The target was serine/threonine-protein phosphatase 5-like, from rosids.

Target sequence: MLYCKGAAHKFTQAIELYTQAIELNDKNVVYYANRAFAHLRLEEYGSAIQDATKAIEVDPKYSKGYYRRGAAHLAMGKFKEALKDFQQVKKICPNDIDASKKLKEC

Starting nanobody, numbered sequentially along the chain: QVQLAESGGGLVQAGGSLRLSCAASGRLGSFNALGWFRQAPGKERDFVAGIVNSPGFAYYADSVKGRFTITRDNYKNTLYLQMDSLKPEDTAVYYCKGVKRVNGRTQKYAVWGQGTLVTVSS

Here is the predicted structure of the unmutated complex.
Amino acid sequence: MLYCKGAAHKFTQAIELYTQAIELNDKNVVYYANRAFAHLRLEEYGSAIQDATKAIEVDPKYSKGYYRRGAAHLAMGKFKEALKDFQQVKKICPNDIDASKKLKEC
Amino acid sequence: QVQLAESGGGLVQAGGSLRLSCAASGRLGSFNALGWFRQAPGKERDFVAGIVNSPGFAYYADSVKGRFTITRDNYKNTLYLQMDSLKPEDTAVYYCKGVKRVNGRTQKYAVWGQGTLVTVSS
């Protein structure tokens, strides 16, 4: 129990850091995408989808927004939604090997 | 309500340096995040640099990274922006901003300074 606290604590602190950064500047796609990643690592997939969607709204050409949302959908077994997101990653970055692997998993 | 007041703007040649100050009328440490924004003629107000509360993590717009340094002095209740290697593109009115959470509320509370003009000549 205490053994897992270190990793979860790190991601909880990252979420707070990016939350403060977003409160100051809500137009940076990287902060939303990074907060989504921290939520993914904590298996908080609903929050990850919410933040990844915000990243996409800030910059629709930022492929990591779609990647984070696709990863969350995939982890929840929402394969149709995950497929759409990873297809969008490939559209933006045709040579993204990680996105190609995720597409096959769908 | 805490007020913010910028100073230190002026005319400087390209390659030069300036330090901007943002004095708070109350406790600077009460803000969850503090930052600098700038508005060039005919453009929208853009983010320059920010510093979040604990542990004082600083972050920057790509256009100023490596040239500008944000620091906070809680003893003097002042936020600083050290601007080195200035370029004509840095010409703008610079604004200080602070953001504070209100306990038991869903709103964030933001304070802006009045701005200080920086002109960088070529």

All structures and shifts in binding described here were computed, and none was checked by experiment.

The first variant combined G35A and R101A. The binder's Gly35, in CDR1, had only grazed target Leu24, whereas Arg101, in CDR3, had formed salt bridges with target Glu16 and Glu23. The predicted grip on the target loosened greatly, and the starting design remained the reference. No reliable pose emerged. Losing the arginine's charge pairing was a plausible cause, but the added methyl group at position 35 could also have contributed.

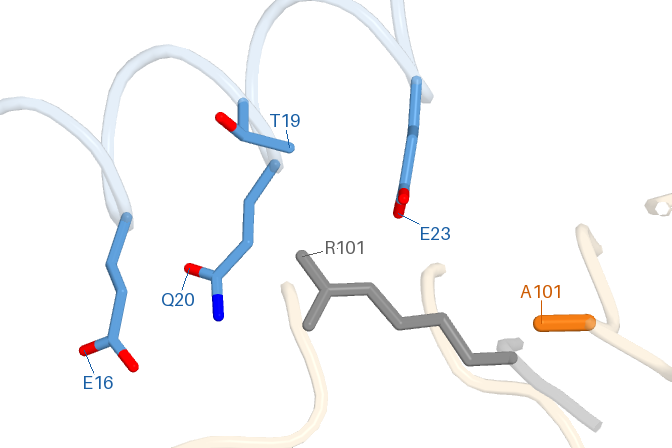
R101A is shown near target Glu16, Thr19, Gln20 and Glu23, with the old side chain gray, the new one orange and target residues blue. Each close-up shows one of several predicted models, with close polar atoms joined by dashes; the text counts only contacts that most of the models share.

K108I replaced a CDR3 lysine that had rested against target Glu23. Compared with the reference, it produced tighter predicted binding and was carried forward. Ile108 also lay against Glu23, while binder Tyr59 lost its hydrogen bond to the backbone of target Ala21. These contacts did not explain the gain.

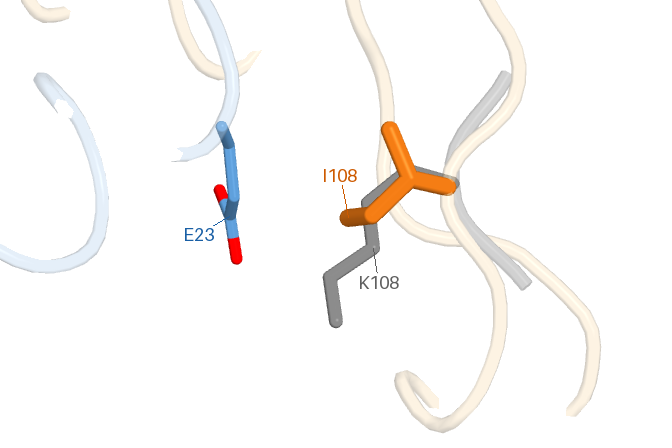
K108I is shown beside target Glu23.

K97I altered another CDR3 lysine, which had packed against target Leu24 and hydrogen-bonded to its backbone. The modelled interaction suffered severely, and the change was dropped. The binder adopted a different pose, with Ile97 against target Gln20. An isoleucine side chain cannot donate a hydrogen bond, so the lysine's reach to the target backbone had probably helped fix the binder's orientation.

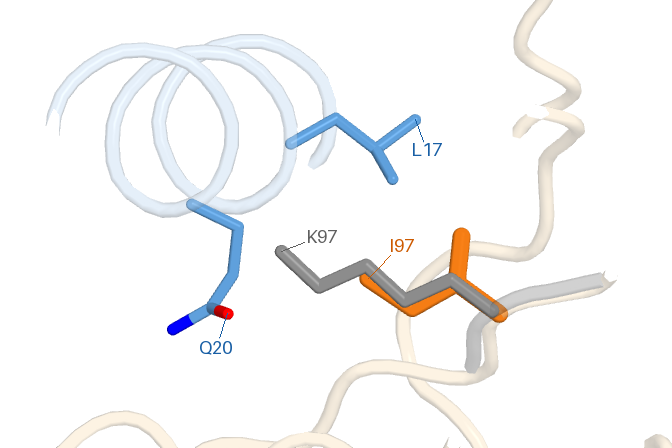
K97I is shown near target Leu17 and Gln20, with the old binder laid onto the new pose.

V52F and V99Y enlarged two binder valines: Val52 in CDR2 had touched target Gln20, and Val99 in CDR3 had touched target Glu23 and Leu24. Together they were predicted to make the nanobody bind far worse, and neither was kept. The complex could not be modelled with confidence. One or both aromatic rings may have been too large for the space a valine had filled.

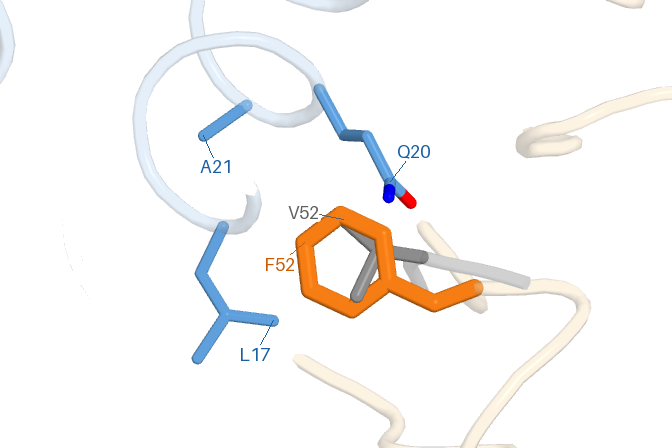
V52F is shown with target Leu17, Gln20 and Ala21.

G50N and Y59K both fell in CDR2, where Gly50 had made only glancing contact with target Leu24 and Tyr59 had lain against target Ala21 and Tyr31. The computed grip loosened sharply, and the reference stood. Without a dependable pose the cause was uncertain, although crowding at position 50 or a charge introduced against a largely nonpolar patch could have been responsible.

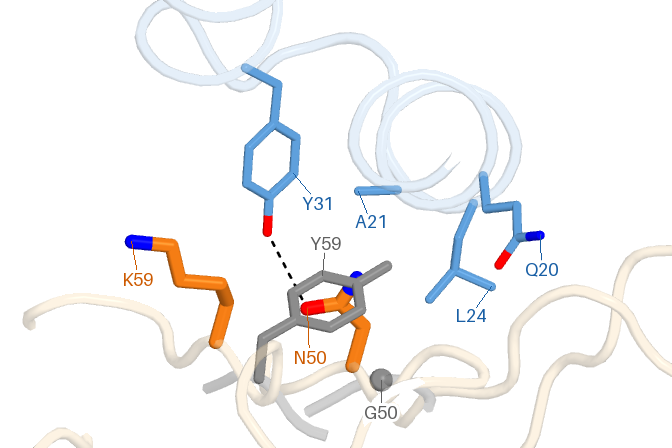
Y59K and G50N are shown with target Gln20, Ala21, Leu24 and Tyr31.

The next variant joined N32R in CDR1 with P55F in CDR2. Asn32 had scarcely reached target Gln20 and Glu23, and Pro55 had held no lasting contact. Against the reference, the pair produced tighter predicted binding, and both were adopted. Arg32 packed against Gln20 and formed a salt bridge with Glu23, while Phe55 covered target Gln13, Glu16 and Leu17. Binder Tyr59 regained its hydrogen bond to target Ala21, although binder Asn53 and Ser54 lost backbone hydrogen bonds to Gln20 and binder Arg101 lost its bridge to Glu16. The new charge pair, the ring laid along the helix, or both apparently outweighed these losses.

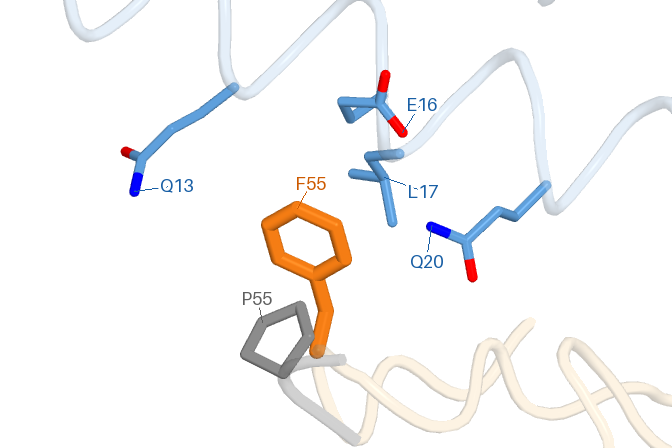
P55F is shown with target Gln13, Glu16, Leu17 and Gln20.

R32D and F55R then replaced the arginine paired with target Glu23 and the ring lying on the target helix. The predicted interaction suffered, so Arg32 and Phe55 stayed. Asp32 still touched target Gln20 and Glu23 but placed its negative charge beside the glutamate, and Arg55 merely brushed target Gln13. Repulsion and lost nonpolar contact were both likely costs, which a salt bridge from binder Arg101 to Glu23 evidently did not repay.

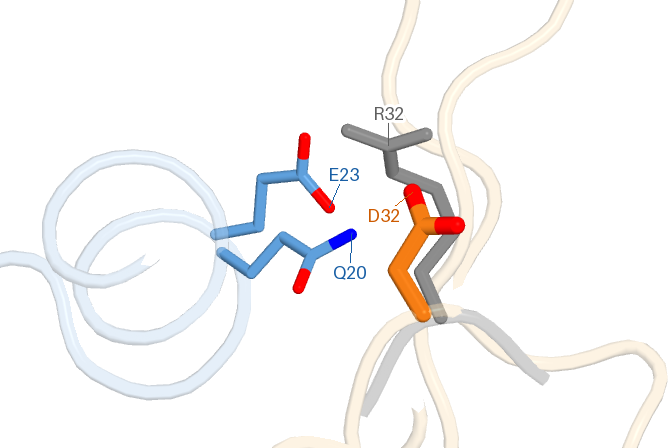
R32D is shown beside target Gln20 and Glu23.

V52L and Y59I were made together in CDR2. Val52 had by then contacted target Leu17, Gln20 and Ala21, while Tyr59 had touched target Ala21, Leu24 and Tyr31 and hydrogen-bonded to the Ala21 backbone. The changes made the nanobody bind better in the calculation, and this variant became the reference. Leu52 kept the valine's partners, whereas Ile59 retained only Tyr31. Binder Phe47 gained contact with Leu24, Phe55 exchanged target Gln13 for Gln20, and Phe57 left Leu17. Leucine may have filled its site more snugly, though neither change was tested alone.

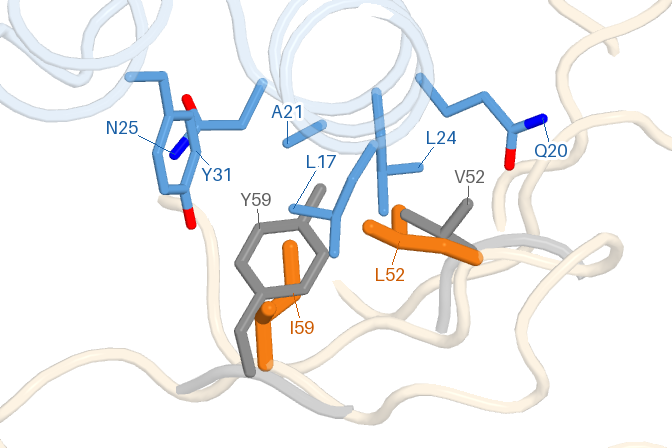
V52L and Y59I are shown with target Leu17, Gln20, Ala21, Leu24, Asn25 and Tyr31.

S54T and I108R altered a CDR2 serine hydrogen-bonded to target Gln20 and the CDR3 isoleucine resting on target Glu23. The predicted grip neither tightened nor loosened appreciably, and the reference was retained. Thr54 touched target Leu17 and bonded to Gln20 through both backbone and side chain, and Arg108 added a salt bridge to Glu23. Binder Phe55, however, lost its packing on the helix, which may have cancelled the polar gains.

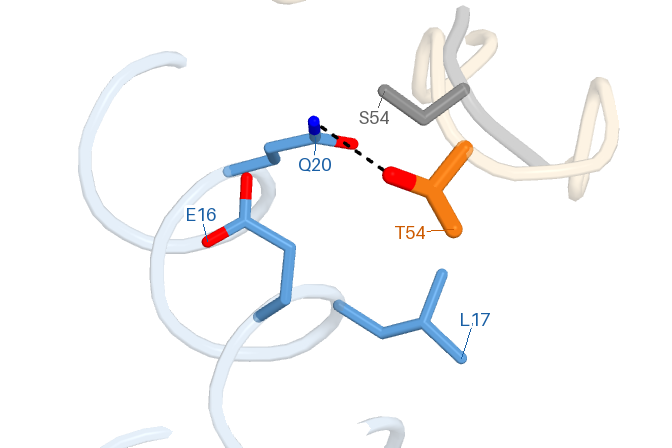
S54T is shown with target Glu16, Leu17 and Gln20.

L52F alone replaced the binder leucine seated against target Leu17, Gln20 and Ala21. Relative to the reference, it gave looser predicted binding and was discarded. Phe52 kept those partners and also reached target Leu24, while binder Arg32 lost its packing against target Glu23. The rigid ring probably fitted less well than leucine despite touching more of the target.

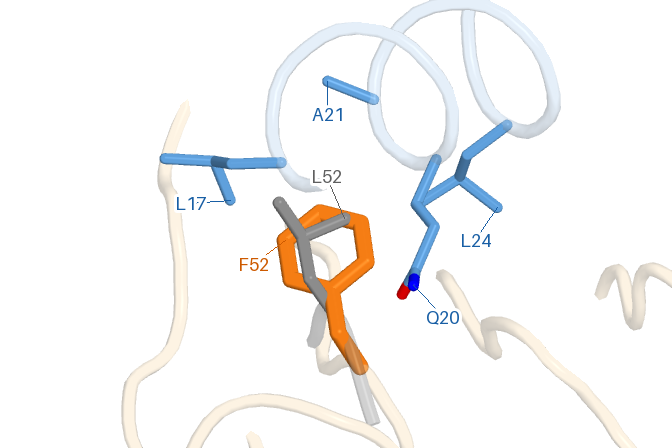
L52F is shown with target Leu17, Gln20, Ala21 and Leu24.

N53I and F57V changed two CDR2 residues at the margin of the interface: Asn53 had just skimmed target Gln20, and Phe57 no longer had a persistent partner. The modelled interaction benefited, and both changes entered the reference. Ile53 and Val57 engaged the target no more than their predecessors had, so the contacts offered no explanation. An effect on the shape of the loop was one possibility.

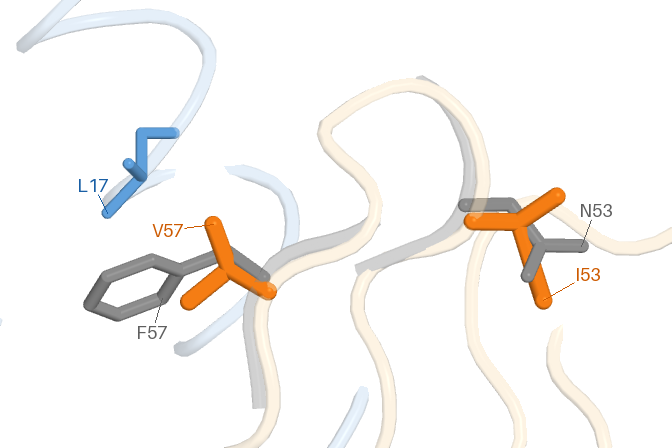
N53I and F57V are shown near target Leu17.

S54H replaced the binder serine that hydrogen-bonded to target Gln20. The nanobody was predicted to bind about as well as before, and the serine was kept. His54 made no consistent contact, while binder Arg32 came to rest on Gln20. The serine's hydrogen bond therefore seemed to be either of modest value or readily compensated.

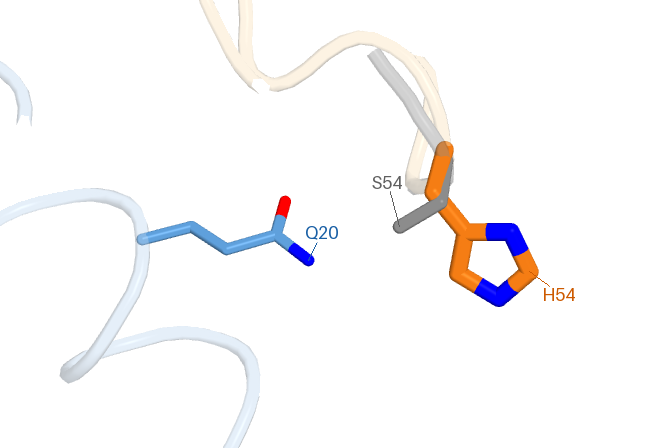
S54H is shown near target Gln20.

L34Y and V99A involved a CDR1 leucine that had hardly touched target Leu24 and the CDR3 valine spanning target Glu23 and Leu24. The computed grip loosened, and the variant was set aside. Tyr34 remained peripheral, and Ala99 reached only Glu23, with which binder Arg101 gained a salt bridge. Reduced cover over Leu24 was a likely cost, although the tyrosine could also have disturbed the binder's own packing.

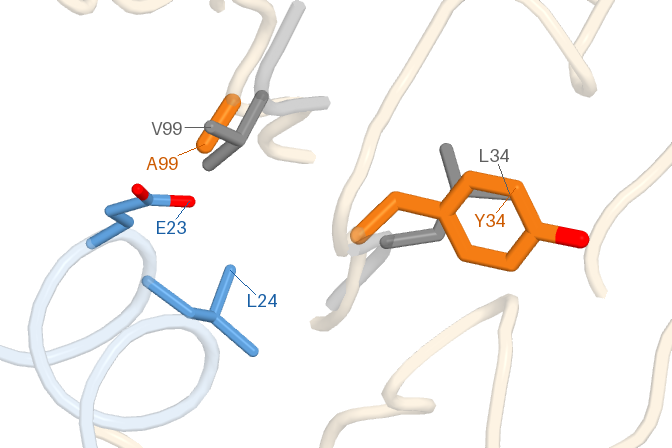
V99A and L34Y are shown with target Glu23 and Leu24.

I51T was paired with L52F in CDR2, where Ile51 had made marginal contact with target Leu24 and Leu52 had sat against target Leu17, Gln20 and Ala21. Predicted binding was looser than for the reference, which stayed in place. Phe52 again extended to Leu24, and binder Ser54 lost its hydrogen bond to Gln20. Because L52F had been unfavorable alone, it may have been enough to explain this result.

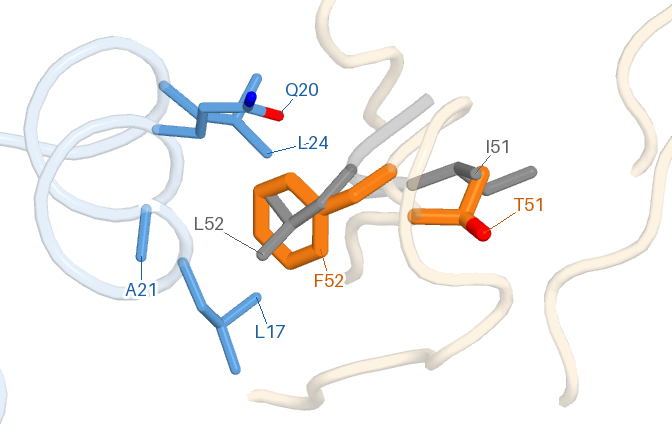
L52F and I51T are shown with target Leu17, Gln20, Ala21 and Leu24.

G50N and S54D replaced the binder glycine near target Leu24 and the serine bonded to target Gln20. The predicted interaction suffered heavily, and neither change was retained. Asn50 pressed against Leu24, while Asp54 all but lost contact with Gln20. Both variants containing G50N fared very poorly, suggesting that a polar amide was ill suited beside this leucine. The change was never isolated, however, and an aspartate near an acidic helix may have added its own penalty.

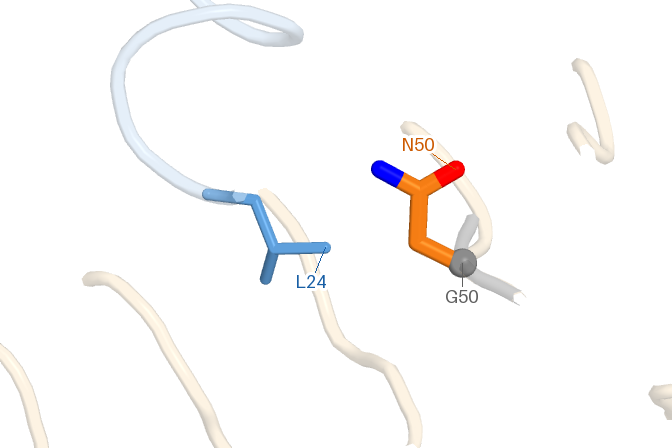
G50N is shown beside target Leu24.

L52F and F55W enlarged two CDR2 side chains: Leu52 had contacted target Leu17, Gln20 and Ala21, and Phe55 had covered target Glu16, Leu17 and Gln20. The pair was predicted to make the nanobody bind far worse and was rejected. Phe52 kept the leucine's partners, but Trp55 lay on target Gln13 and Glu16, away from Leu17. Binder Ser54 lost its bond to Gln20, and binder Lys97 its packing on target Leu24. The decline exceeded that of L52F alone, suggesting that the larger indole compounded a poor fit.

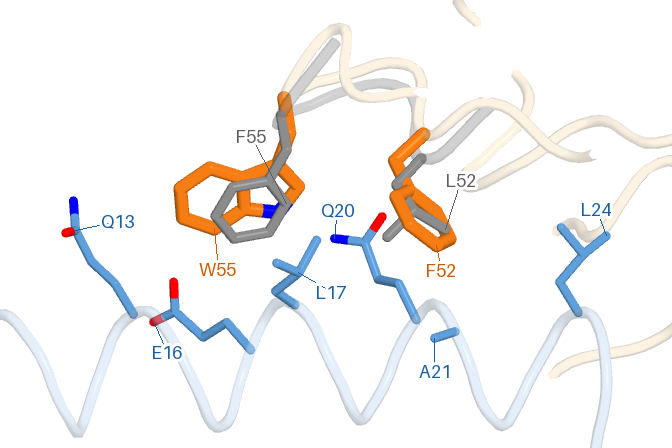
F55W and L52F are shown with target Gln13, Glu16, Leu17, Gln20, Ala21 and Leu24.

The best design carried N32R, V52L, N53I, P55F, F57V, Y59I and K108I. It was predicted to bind far better than the starting nanobody, through a confidently modelled interface.

Final sequence: QVQLAESGGGLVQAGGSLRLSCAASGRLGSFRALGWFRQAPGKERDFVAGILISFGVAIYADSVKGRFTITRDNYKNTLYLQMDSLKPEDTAVYYCKGVKRVNGRTQIYAVWGQGTLVTVSS

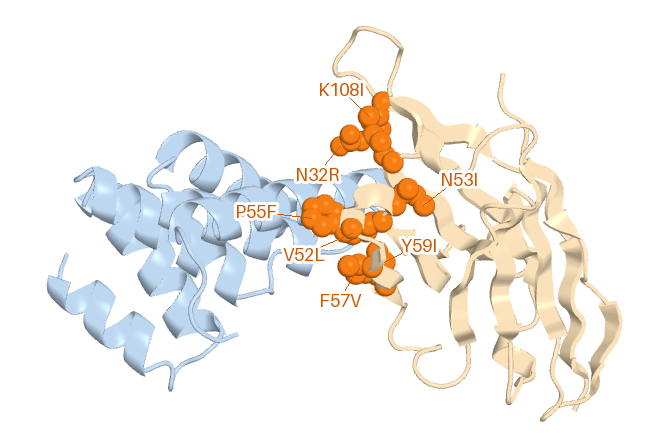
The whole final complex is shown with the target pale blue, the binder pale orange and the side chains that differ from the start as orange spheres.

The predictions favored a binder that surrounded target Leu24 with nonpolar surface, supplied by Ala33, Phe37, Phe47 and Val99, while its Lys97 both packed against that leucine and bonded to its backbone. Along the same helix, they favored a medium aliphatic side chain at binder position 52 and a phenyl ring at 55, both over target Leu17 and Gln20. Nearby, binder Ile59 sufficed against target Tyr31. Complementary charges completed the interface, with binder Arg32 meeting target Glu16 and Glu23, and binder Glu44 meeting target Lys27. Isoleucine was preferred to lysine at binder position 108, while position 54 tolerated some variation.

The predictions disfavored phenylalanine at binder position 52 and isoleucine in place of Lys97. On the weaker evidence of paired changes, they also argued against asparagine at 50, acidic residues facing the target's glutamates, lysine at 59, arginine or tryptophan at 55, and a much larger or smaller residue at 99. Additional contacts did not by themselves ensure tighter predicted binding.